# Sequence Changes in a Minibinder Against Ribosomal Protein bS20

The surface covered by this binder is strongly basic. It is formed mainly by two helices of the target, one offering a small greasy patch beside an arginine, the other presenting a row of lysines and arginines. The target is the small ribosomal subunit protein bS20 from Candidatus Jorgensenbacteria, a protein that binds ribosomal RNA. All structures were computed, and every verdict on binding is a prediction drawn from a modelled interface, not a measurement.

Target sequence: MPRTKTAKKALRQNVRRRKQNLGRKKQLRDALKTYRAALAAGKKDEARAALPRVYQTLDKLAKVHILKRGKAKRMKSRMAKKINPR

Starting binder sequence: SPEEEEEFSPLQKRILARARRRAARALARARSKRARDRAEDRMERRLDRTLRRHGIGASDRIMLSEALGNHMDDIVDAINDAEANQ

Backbone model:
Amino acid sequence: MPRTKTAKKALRQNVRRRKQNLGRKKQLRDALKTYRAALAAGKKDEARAALPRVYQTLDKLAKVHILKRGKAKRMKSRMAKKINPR
Amino acid sequence: SPEEEEEFSPLQKRILARARRRAARALARARSKRARDRAEDRMERRLDRTLRRHGIGASDRIMLSEALGNHMDDIVDAINDAEANQ
């Protein structure tokens, strides 16, 4: 248990960081849900319109090291290919 | 995600497990980034054909394709990590 003001401040910062990261993961899940629903319905224009938000959330997760940048790049490529398969 | 994979049917789980093993073998044999990219595309197309042959609907096909893609990302990351340590 932290006993100093400096240690207590570090603990609060770690809790805030974890909360922020959970929010970022939720943002990705929500953006993916929109993309998936449009793609399953055959609405390619709507799926394409959903991609910028998914890319933004993937890039944010990569920036904070929750997701490797190579994985973010591969996920973007696969999602784009589902819209334009040929 | 692991929680989404628990919702797959027993048939879908068996198809995914076989696809994951096939992808691991193909990626292990690939000697370059380009060869790994081609192997990933081939594995995705094979999974899609198998799922359609079994009459699996679009929503489930999207989720299963993502589960395969995430697996392949983990394999590629492991290959890259091993190569970086040489």

The target's greasy patch comprised Leu39 and Ala40, next to Arg36. Its basic row ran from Lys68 through Lys71, Arg74 and Arg78 to Lys81 and Lys82. The binder, a helical minibinder, met both mostly through its helix 4. There Ala58 and Ile62 lay against the patch, while Glu66, Asp73, Asp74, Asp77 and Asp81 faced basic residues. Glu4 on helix 1 paired with Arg36, and Asp41 and Glu44 on helix 3 paired with Lys81 and Lys82. This design was the first incumbent.

## 1. Positions 17, 29, 54 and 70

The first candidate combined Ala17 to Glu, Arg29 to Lys, His54 to Lys and Asn70 to Asp. The first three positions had no steady contact with the target. Asn70, on helix 4, made only slight contact with the target's Lys71, Met75 and Arg78.

With these changes, the binder likely ranked alongside the incumbent, which was retained. Asp70 formed a salt bridge with Lys71, but the binder's Asp74 lost its own bridge to that lysine, and Asp73 lost a backbone hydrogen bond to Arg74. The tie may reflect one acid replacing another as the partner of Lys71.

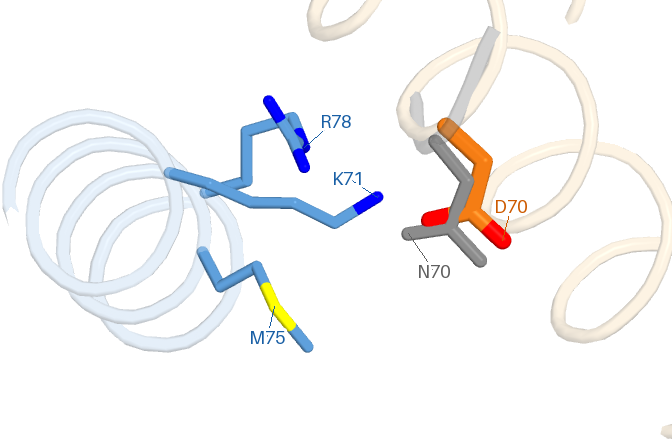
Asn70 to Asp in close-up, with the old side chain in gray, the new one in orange and target residues Lys71, Met75 and Arg78 in blue. Here and below, any dashes link polar atoms that lie close in one sampled model; the description keeps to bonds found in a majority of the models.

## 2. Positions 57 and 59

This candidate carried Gly57 to Ser and Ser59 to Glu, at the start of helix 4. Gly57, in the preceding loop, touched nothing steadily, and Ser59 only grazed the target's Ala40.

The binder bearing both changes was predicted to engage the target as tightly as the incumbent, which stayed in place. Ser57 remained without contact and Glu59 still only grazed Ala40. An interface so little altered is consistent with a tie.

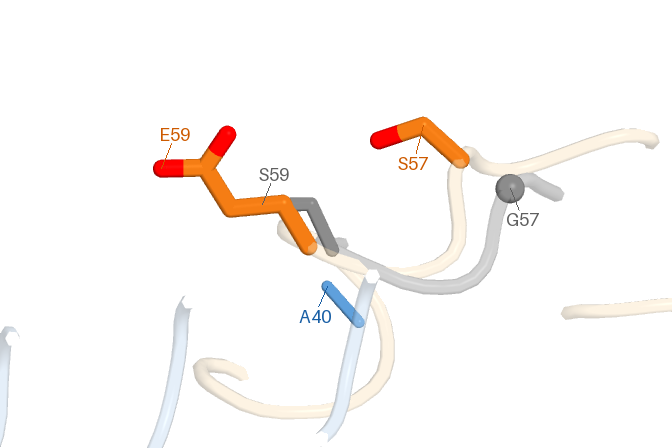
Ser59 to Glu and Gly57 to Ser, with target residue Ala40.

## 3. Positions 58 and 62

Here Ala58 became Phe and Ile62 became Thr. Both sit on the face of helix 4 that covered the greasy patch: Ala58 lay against Ala40, and Ile62 against Arg36, Leu39 and Ala40.

For the binder carrying this pair, association with the target was predicted to be strongly disfavored relative to the incumbent, which was kept. The model gave no trustworthy placement for either new residue, so their contacts cannot be described. One plausible factor is that threonine, smaller and more polar than isoleucine, offers less greasy surface to Leu39.

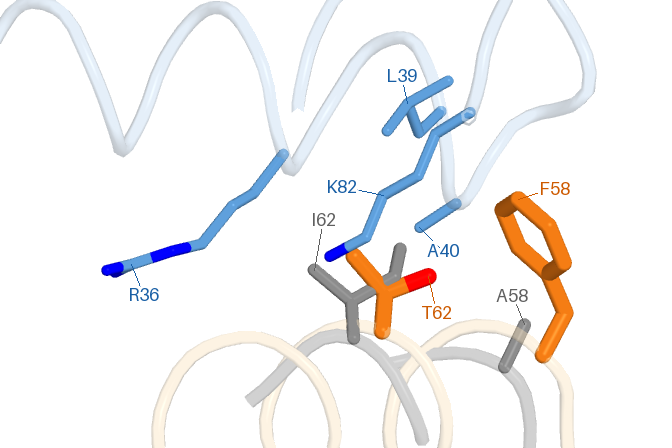
Ile62 to Thr and Ala58 to Phe, with target residues Arg36, Leu39, Ala40 and Lys82.

## 4. Positions 59, 74, 76 and 77

Four changes on helix 4 were combined: Ser59 to Ile, Asp74 to Glu, Val76 to Glu and Asp77 to Tyr. Ser59 grazed Ala40, Asp74 paired with Lys71, and Val76 rested on Arg74. Asp77 lay against Lys68 and formed a salt bridge with Arg74.

The combination seemed, by prediction, to hurt badly, and the incumbent was unchanged. No reliable arrangement emerged for the new side chains. Tyrosine at position 77 removes a negative charge that had faced two basic residues, which may have contributed; the other three changes cannot be separated from it.

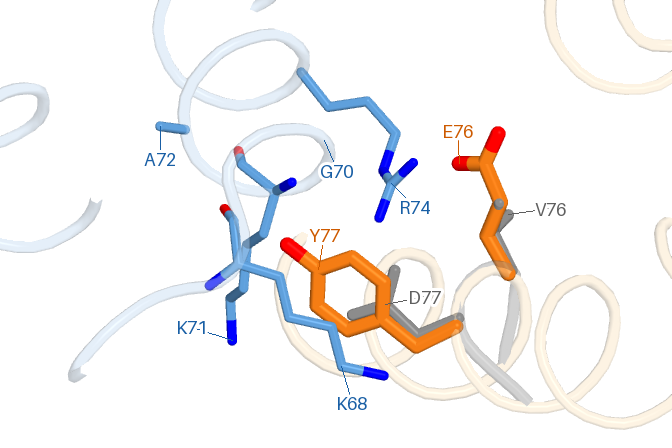
Asp77 to Tyr and Val76 to Glu, the variant laid onto the earlier design's pose, with target residues Lys68, Gly70, Lys71, Ala72 and Arg74.

## 5. Positions 57 and 59 again

Gly57 to Met was paired with Ser59 to Lys. In the incumbent, Gly57 still had no steady contact and Ser59 still only brushed Ala40.

Assessed with both changes, the binder was predicted to perform like the incumbent, which was retained. Met57 found no steady partner, and Lys59 touched Ala40 as lightly as serine had. The edge of the interface appears tolerant here, probably because neither side chain is closely engaged.

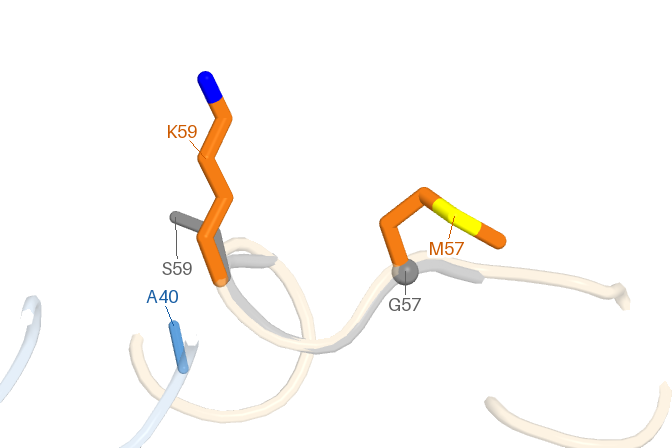
Ser59 to Lys and Gly57 to Met, with target residue Ala40.

## 6. Positions 77 and 81

This candidate changed Asp77 to Gln and Asp81 to Tyr, toward the end of helix 4. Asp77 lay against Lys68 and paired with Arg74, while Asp81 formed a salt bridge with Lys68.

The predicted affinity conferred by the pair trailed that of the incumbent by a wide margin, so the incumbent stood. The new contacts could not be resolved with confidence. Both changes remove negative charge from a basic part of the target, a likely reason for the loss.

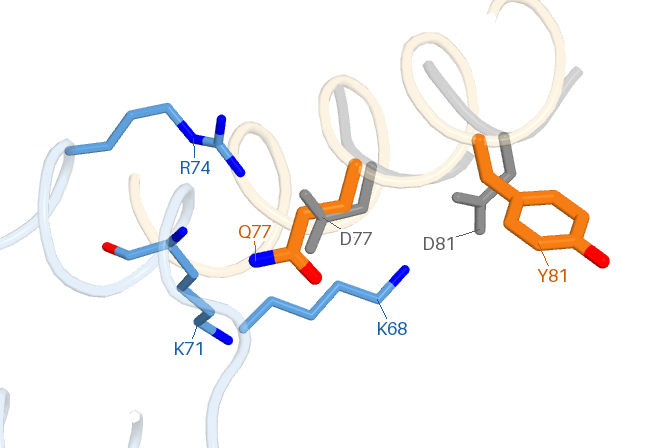
Asp77 to Gln and Asp81 to Tyr, the variant laid onto the earlier design's pose, with target residues Lys68, Lys71 and Arg74.

## 7. Positions 66 and 73

Glu66 to Arg was combined with Asp73 to Glu. Glu66 lay against Arg36 and formed a salt bridge with it. Asp73 rested on Lys71 and Arg74, paired with Arg74 and Arg78, and made a hydrogen bond to Arg74 through its own backbone.

With these two changes, the binder likely ranked far below the incumbent, which was kept. The model left the new side chains without a dependable position. Arginine at 66 would bring positive charge toward the target's Arg36, so repulsion is a reasonable suspicion.

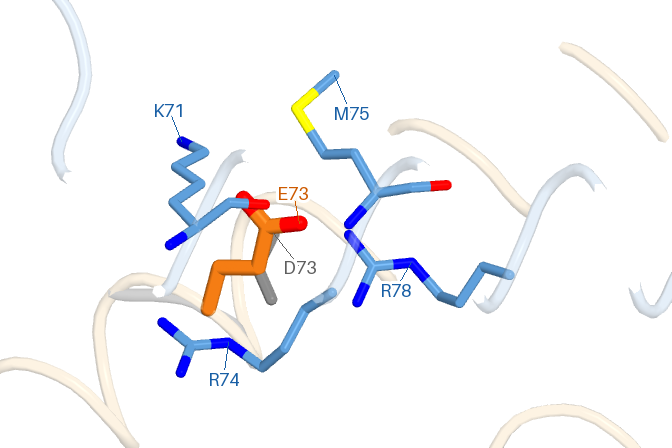
Asp73 to Glu, the variant laid onto the earlier design's pose, with target residues Lys71, Arg74, Met75 and Arg78.

## 8. Positions 23 and 70

This candidate carried Ala23 to Leu and Asn70 to Ser. Ala23, on helix 2, had no steady contact with the target. Asn70 touched Lys71, Met75 and Arg78 only lightly.

The binder bearing both changes was predicted to engage the target more tightly than the incumbent, and it became the new incumbent. Leu23 remained out of contact, while Ser70 made a hydrogen bond to Lys71. The binder's Glu40 gained a salt bridge with Arg78, although Asp73 lost its backbone hydrogen bond to Arg74 and Asp74 its bridge to Lys71. The new pairing of opposite charges may have helped, but neither change can claim the gain alone.

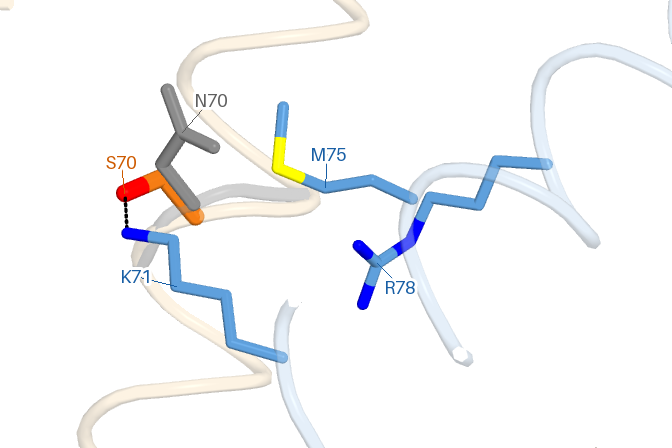
Asn70 to Ser, with target residues Lys71, Met75 and Arg78.

## 9. Positions 73 and 81

On the new incumbent, Asp73 was changed to Glu and Asp81 to Trp. Asp73 lay against Lys71 and Arg74 and paired with Arg74 and Arg78. Asp81 held its salt bridge with Lys68.

For this binder, association with the target was predicted to be heavily disfavored relative to the incumbent, which remained. The contacts of Glu73 and Trp81 were too uncertain to read. Tryptophan cannot replace aspartate's charge opposite Lys68, which may account for part of the loss.

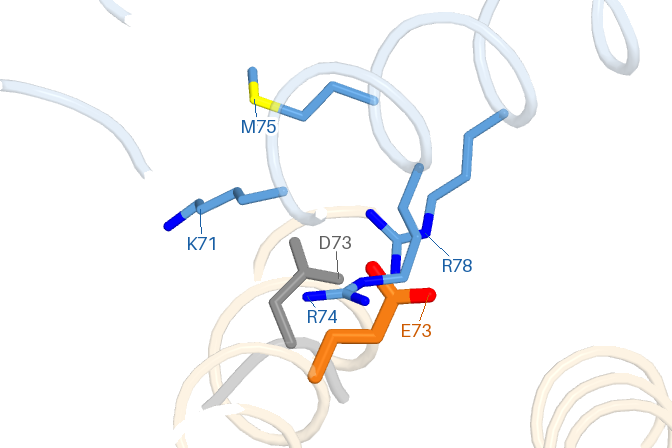
Asp73 to Glu, the variant laid onto the earlier design's pose, with target residues Lys71, Arg74, Met75 and Arg78.

## 10. Positions 65, 66, 73 and 76

Four helix 4 changes came together: Ser65 to Pro, Glu66 to Lys, Asp73 to Glu and Val76 to Ile. Ser65 made a hydrogen bond to Lys82, Glu66 paired with Arg36, and Asp73 engaged Lys71, Arg74 and Arg78. Val76 had no steady contact in this incumbent.

The set seemed, by prediction, to hurt severely, and the incumbent was left as it was. No new side chain was placed with confidence. Proline generally disrupts a helix when introduced within one, a possible cause that this combination cannot isolate.

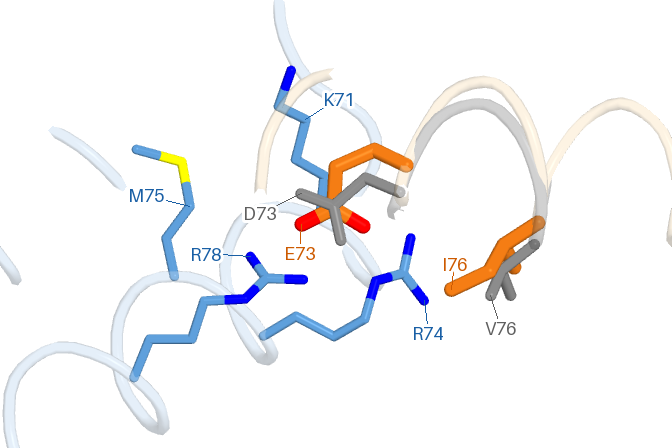
Asp73 to Glu and Val76 to Ile, the variant laid onto the earlier design's pose, with target residues Lys71, Arg74, Met75 and Arg78.

## 11. Positions 41 and 62

Asp41 to Trp, on helix 3, was joined with Ile62 to Met, on helix 4. Asp41 formed a salt bridge with Lys81, and Ile62 covered Arg36, Leu39 and Ala40.

Assessed with both changes, the binder was predicted to underperform the incumbent by a large margin, and the incumbent was retained. Met62 kept the contacts of isoleucine, whereas Trp41 had no steady contact. The lost charge pair with Lys81 is therefore the more visible explanation, though not a proven one.

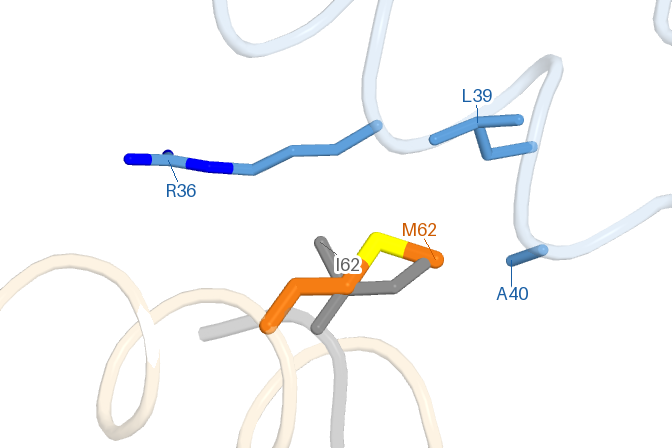
Ile62 to Met, with target residues Arg36, Leu39 and Ala40.

## 12. Positions 34, 54, 59 and 80

This candidate combined Arg34 to Gly and His54 to Lys on helix 3 with Ser59 to Glu and Asn80 to Glu on helix 4. Only Ser59 came near the target, grazing Ala40.

The predicted affinity conferred by the four changes exceeded that of the incumbent, and all four were carried forward. Glu59 lightly touched Arg36 as well as Ala40; the other three stayed out of contact, and Ser65 lost its hydrogen bond to Lys82. These contacts do not explain the gain. Added negative charge may suit so basic a target, but no single change can be credited.

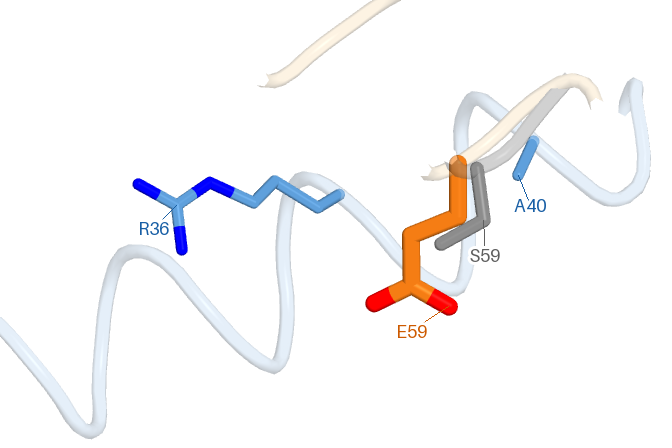
Ser59 to Glu, with target residues Arg36 and Ala40.

## 13. Positions 58 and 72

Ala58 to Lys and Met72 to Tyr were introduced on helix 4. Ala58 lay against Ala40, and Met72 just reached Arg78.

With these changes, the binder likely ranked alongside the incumbent, which was kept. Lys58 still lay against Ala40, Tyr72 settled against Arg74, and Asp74 regained a salt bridge with Lys71. Why these additional contacts brought no predicted advantage is not evident from the model.

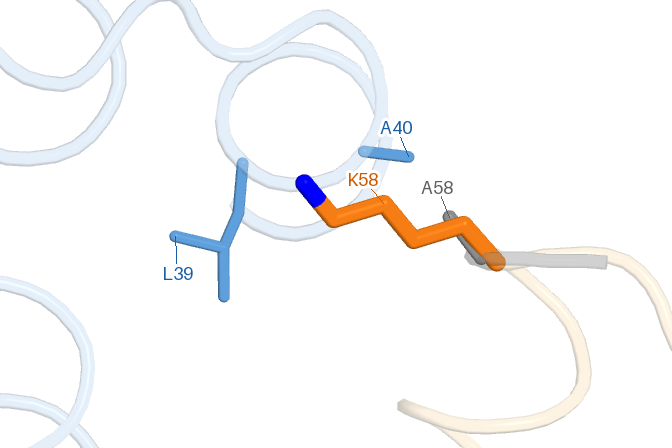
Ala58 to Lys, with target residues Leu39 and Ala40.

## 14. Positions 4 and 66

Two glutamates were shortened: Glu4 to Asp on helix 1 and Glu66 to Asp on helix 4. Both had formed salt bridges with Arg36.

The binder bearing both changes was predicted to engage the target less tightly than the incumbent, which stayed. Both aspartates still paired with Arg36, and Asp66 also reached Lys82. Ser65 and Asp74 regained polar contacts with Lys82 and Lys71, but Glu44 lost its bridge to Lys82. The shorter side chains may suit these positions less well, although the contacts do not settle the matter.

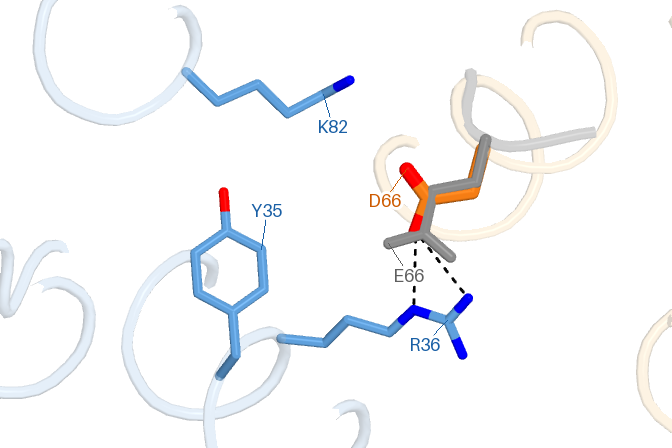
Glu66 to Asp, with target residues Tyr35, Arg36 and Lys82.

## 15. Positions 62, 69, 70 and 77

The changes were Ile62 to Glu, Gly69 to Ser, Ser70 to Tyr and Asp77 to Val, all on helix 4. Ile62 lay against Leu39 and Ala40. Gly69 made a backbone hydrogen bond to Arg78, Ser70 a hydrogen bond to Lys71, and Asp77 rested on Lys68.

For this binder, association with the target was predicted to be far less favorable than for the incumbent, which was unchanged. The new contacts could not be determined reliably. Glutamate at 62 would set a charge against a greasy patch, one likely contributor among four changes.

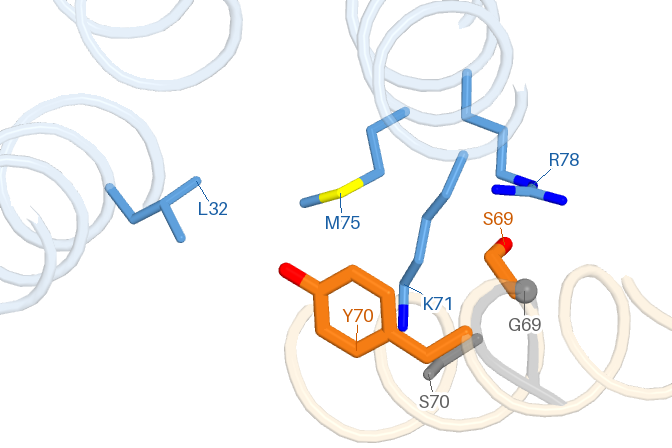
Ser70 to Tyr and Gly69 to Ser, the variant laid onto the earlier design's pose, with target residues Leu32, Lys71, Met75 and Arg78.

## 16. Positions 58 and 65

Ala58 to Lys returned, now with Ser65 to Glu. Ala58 lay against Ala40, and Ser65 had only light contact with Lys82.

The pair seemed, by prediction, to hurt, and the incumbent held its place. Lys58 still covered Ala40 and Glu65 formed a salt bridge with Lys82. Asp73 and Asp74 also regained polar contacts with Arg74 and Lys71. The contacts thus fail to explain the decline, and an added salt bridge was evidently no guarantee of a better prediction.

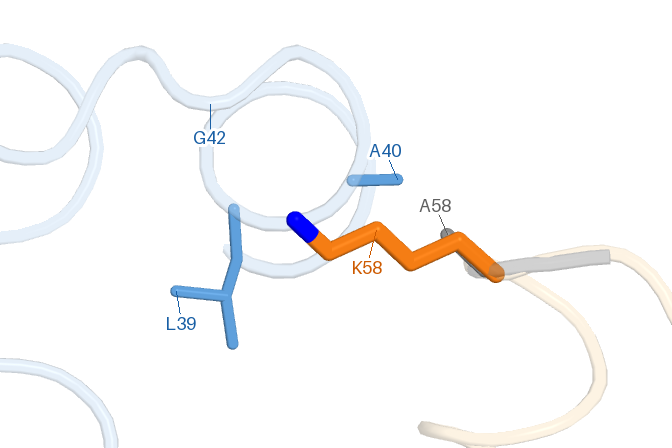
Ala58 to Lys, with target residues Leu39, Ala40 and Gly42.

## 17. Positions 4, 63, 69 and 77

Glu4 to Trp was combined with Met63 to Gln, Gly69 to Gln and Asp77 to Glu. Glu4 paired with Arg36, Met63 lay against Arg36, Gly69 made its backbone hydrogen bond to Arg78, and Asp77 rested on Lys68.

Assessed with all four, the binder was predicted to underperform the incumbent, which was retained. Trp4 nestled among Lys25, Leu28, Arg29, Leu32, Leu61 and Leu67. Gln63 and Glu77 kept their neighbors, and Gln69 lay against Arg78. Elsewhere, Glu59 reached Ala37 and Asp74 paired with Lys71, but Asp41 lost its bridge to Lys81 and Val76 its contact with Arg74. Broad greasy contact may not have repaid the lost charge pairs.

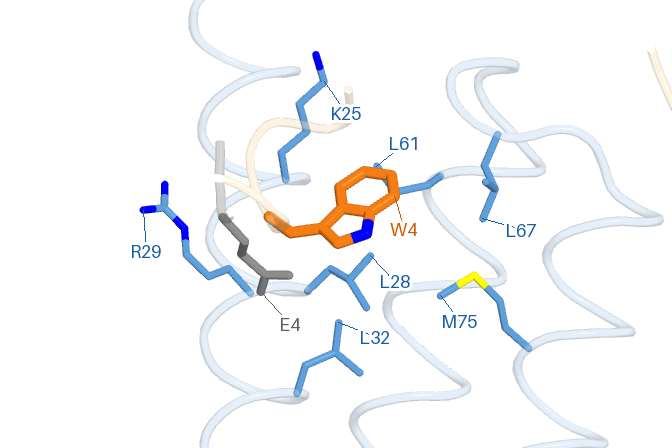
Glu4 to Trp, the old binder laid onto the new pose, with target residues Lys25, Leu28, Arg29, Leu32, Leu61, Leu67 and Met75.

## 18. Positions 11 and 13

Leu11 to Glu and Lys13 to Arg were made on helix 2. Neither original residue had steady contact with the target.

The predicted affinity conferred by the two changes equaled that of the incumbent, which was kept. Glu11 and Arg13 also stayed clear of the target, so the small effect is most simply attributed to their distance from the interface.

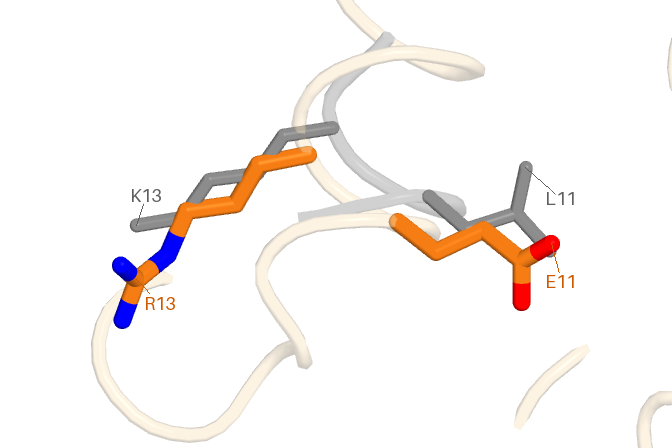
Leu11 to Glu and Lys13 to Arg, with no target residue close enough to be drawn.

## 19. Positions 4, 41, 59 and 77

Four acids became aromatic residues: Glu4 to Tyr, Asp41 to Trp, Glu59 to Tyr and Asp77 to Trp. Glu4 paired with Arg36 and Asp41 with Lys81; Glu59 grazed Arg36 and Ala40, and Asp77 rested on Lys68.

With these changes, the binder likely ranked far below the incumbent, which was not replaced. Tyr4 made only slight contact with Arg36. Trp41 lay against Lys81, Tyr59 against Arg36, Ala37 and Ala40, and Trp77 against Lys68. Ser65 regained its hydrogen bond to Lys82, but Asp81 lost its bridge to Lys68. Removing so much negative charge from a basic interface probably outweighed the added packing.

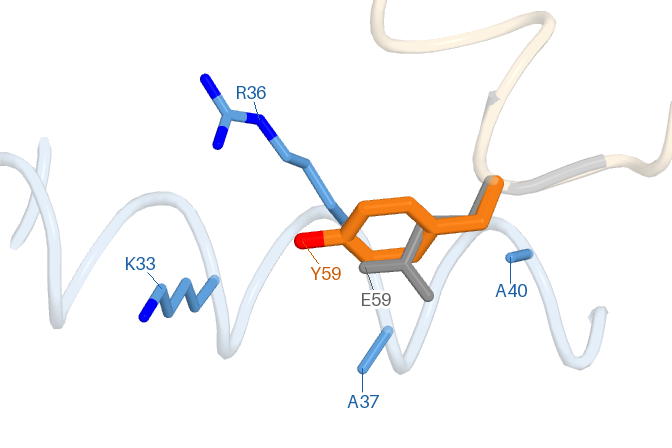
Glu59 to Tyr, with target residues Lys33, Arg36, Ala37 and Ala40.

## The resulting design

The best design overall was the one adopted with the changes at positions 34, 54, 59 and 80. It also carried Leu23 and Ser70 from the earlier advance, and was predicted to bind far better than the starting design.

Final binder sequence: SPEEEEEFSPLQKRILARARRRLARALARARSKGARDRAEDRMERRLDRTLRRKGIGAEDRIMLSEALGSHMDDIVDAIEDAEANQ

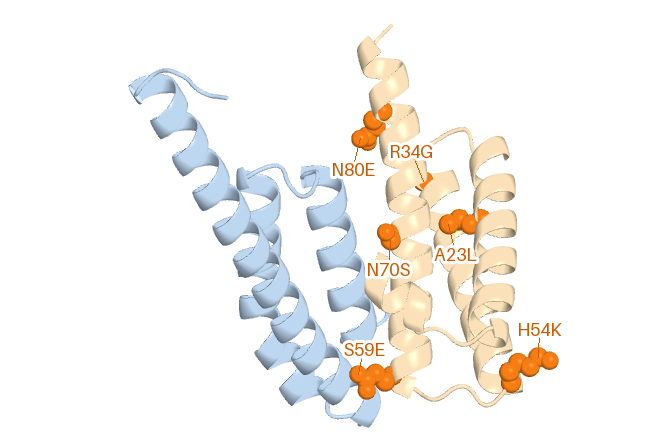
The whole final complex, with the target in pale blue, the binder in pale orange and the side chains that differ from the start as orange spheres.

## What this target wants from a binder

The predictions favor a negatively charged binder face set against the target's basic row. Glu4 and Glu66 served Arg36, Asp41 served Lys81, Glu44 served Lys82, and Asp73, Asp77 and Asp81 covered the stretch from Lys68 to Arg78. Every candidate that altered position 4, 41, 66, 73, 77 or 81 was predicted to be worse, even where the charge was kept. Since those changes always came in combination, the case for each acid is strong but not isolated.

Position 62 favors a greasy side chain against Leu39 and Ala40; threonine, methionine and glutamate all appeared in much weaker candidates, though never alone. Position 58 seems more accommodating, since lysine was tolerated in one pairing, while phenylalanine appeared only in a failing one. At position 70, a small polar residue is the safer choice: serine was part of an advance and aspartate of a tie, whereas tyrosine accompanied a large loss.

Position 59, at the edge, accepted lysine or glutamate, but isoleucine and tyrosine occurred only in poor combinations. What the predictions advise against is bringing positive charge toward Arg36, exchanging the acids for aromatic residues, or counting on extra contacts alone to improve binding.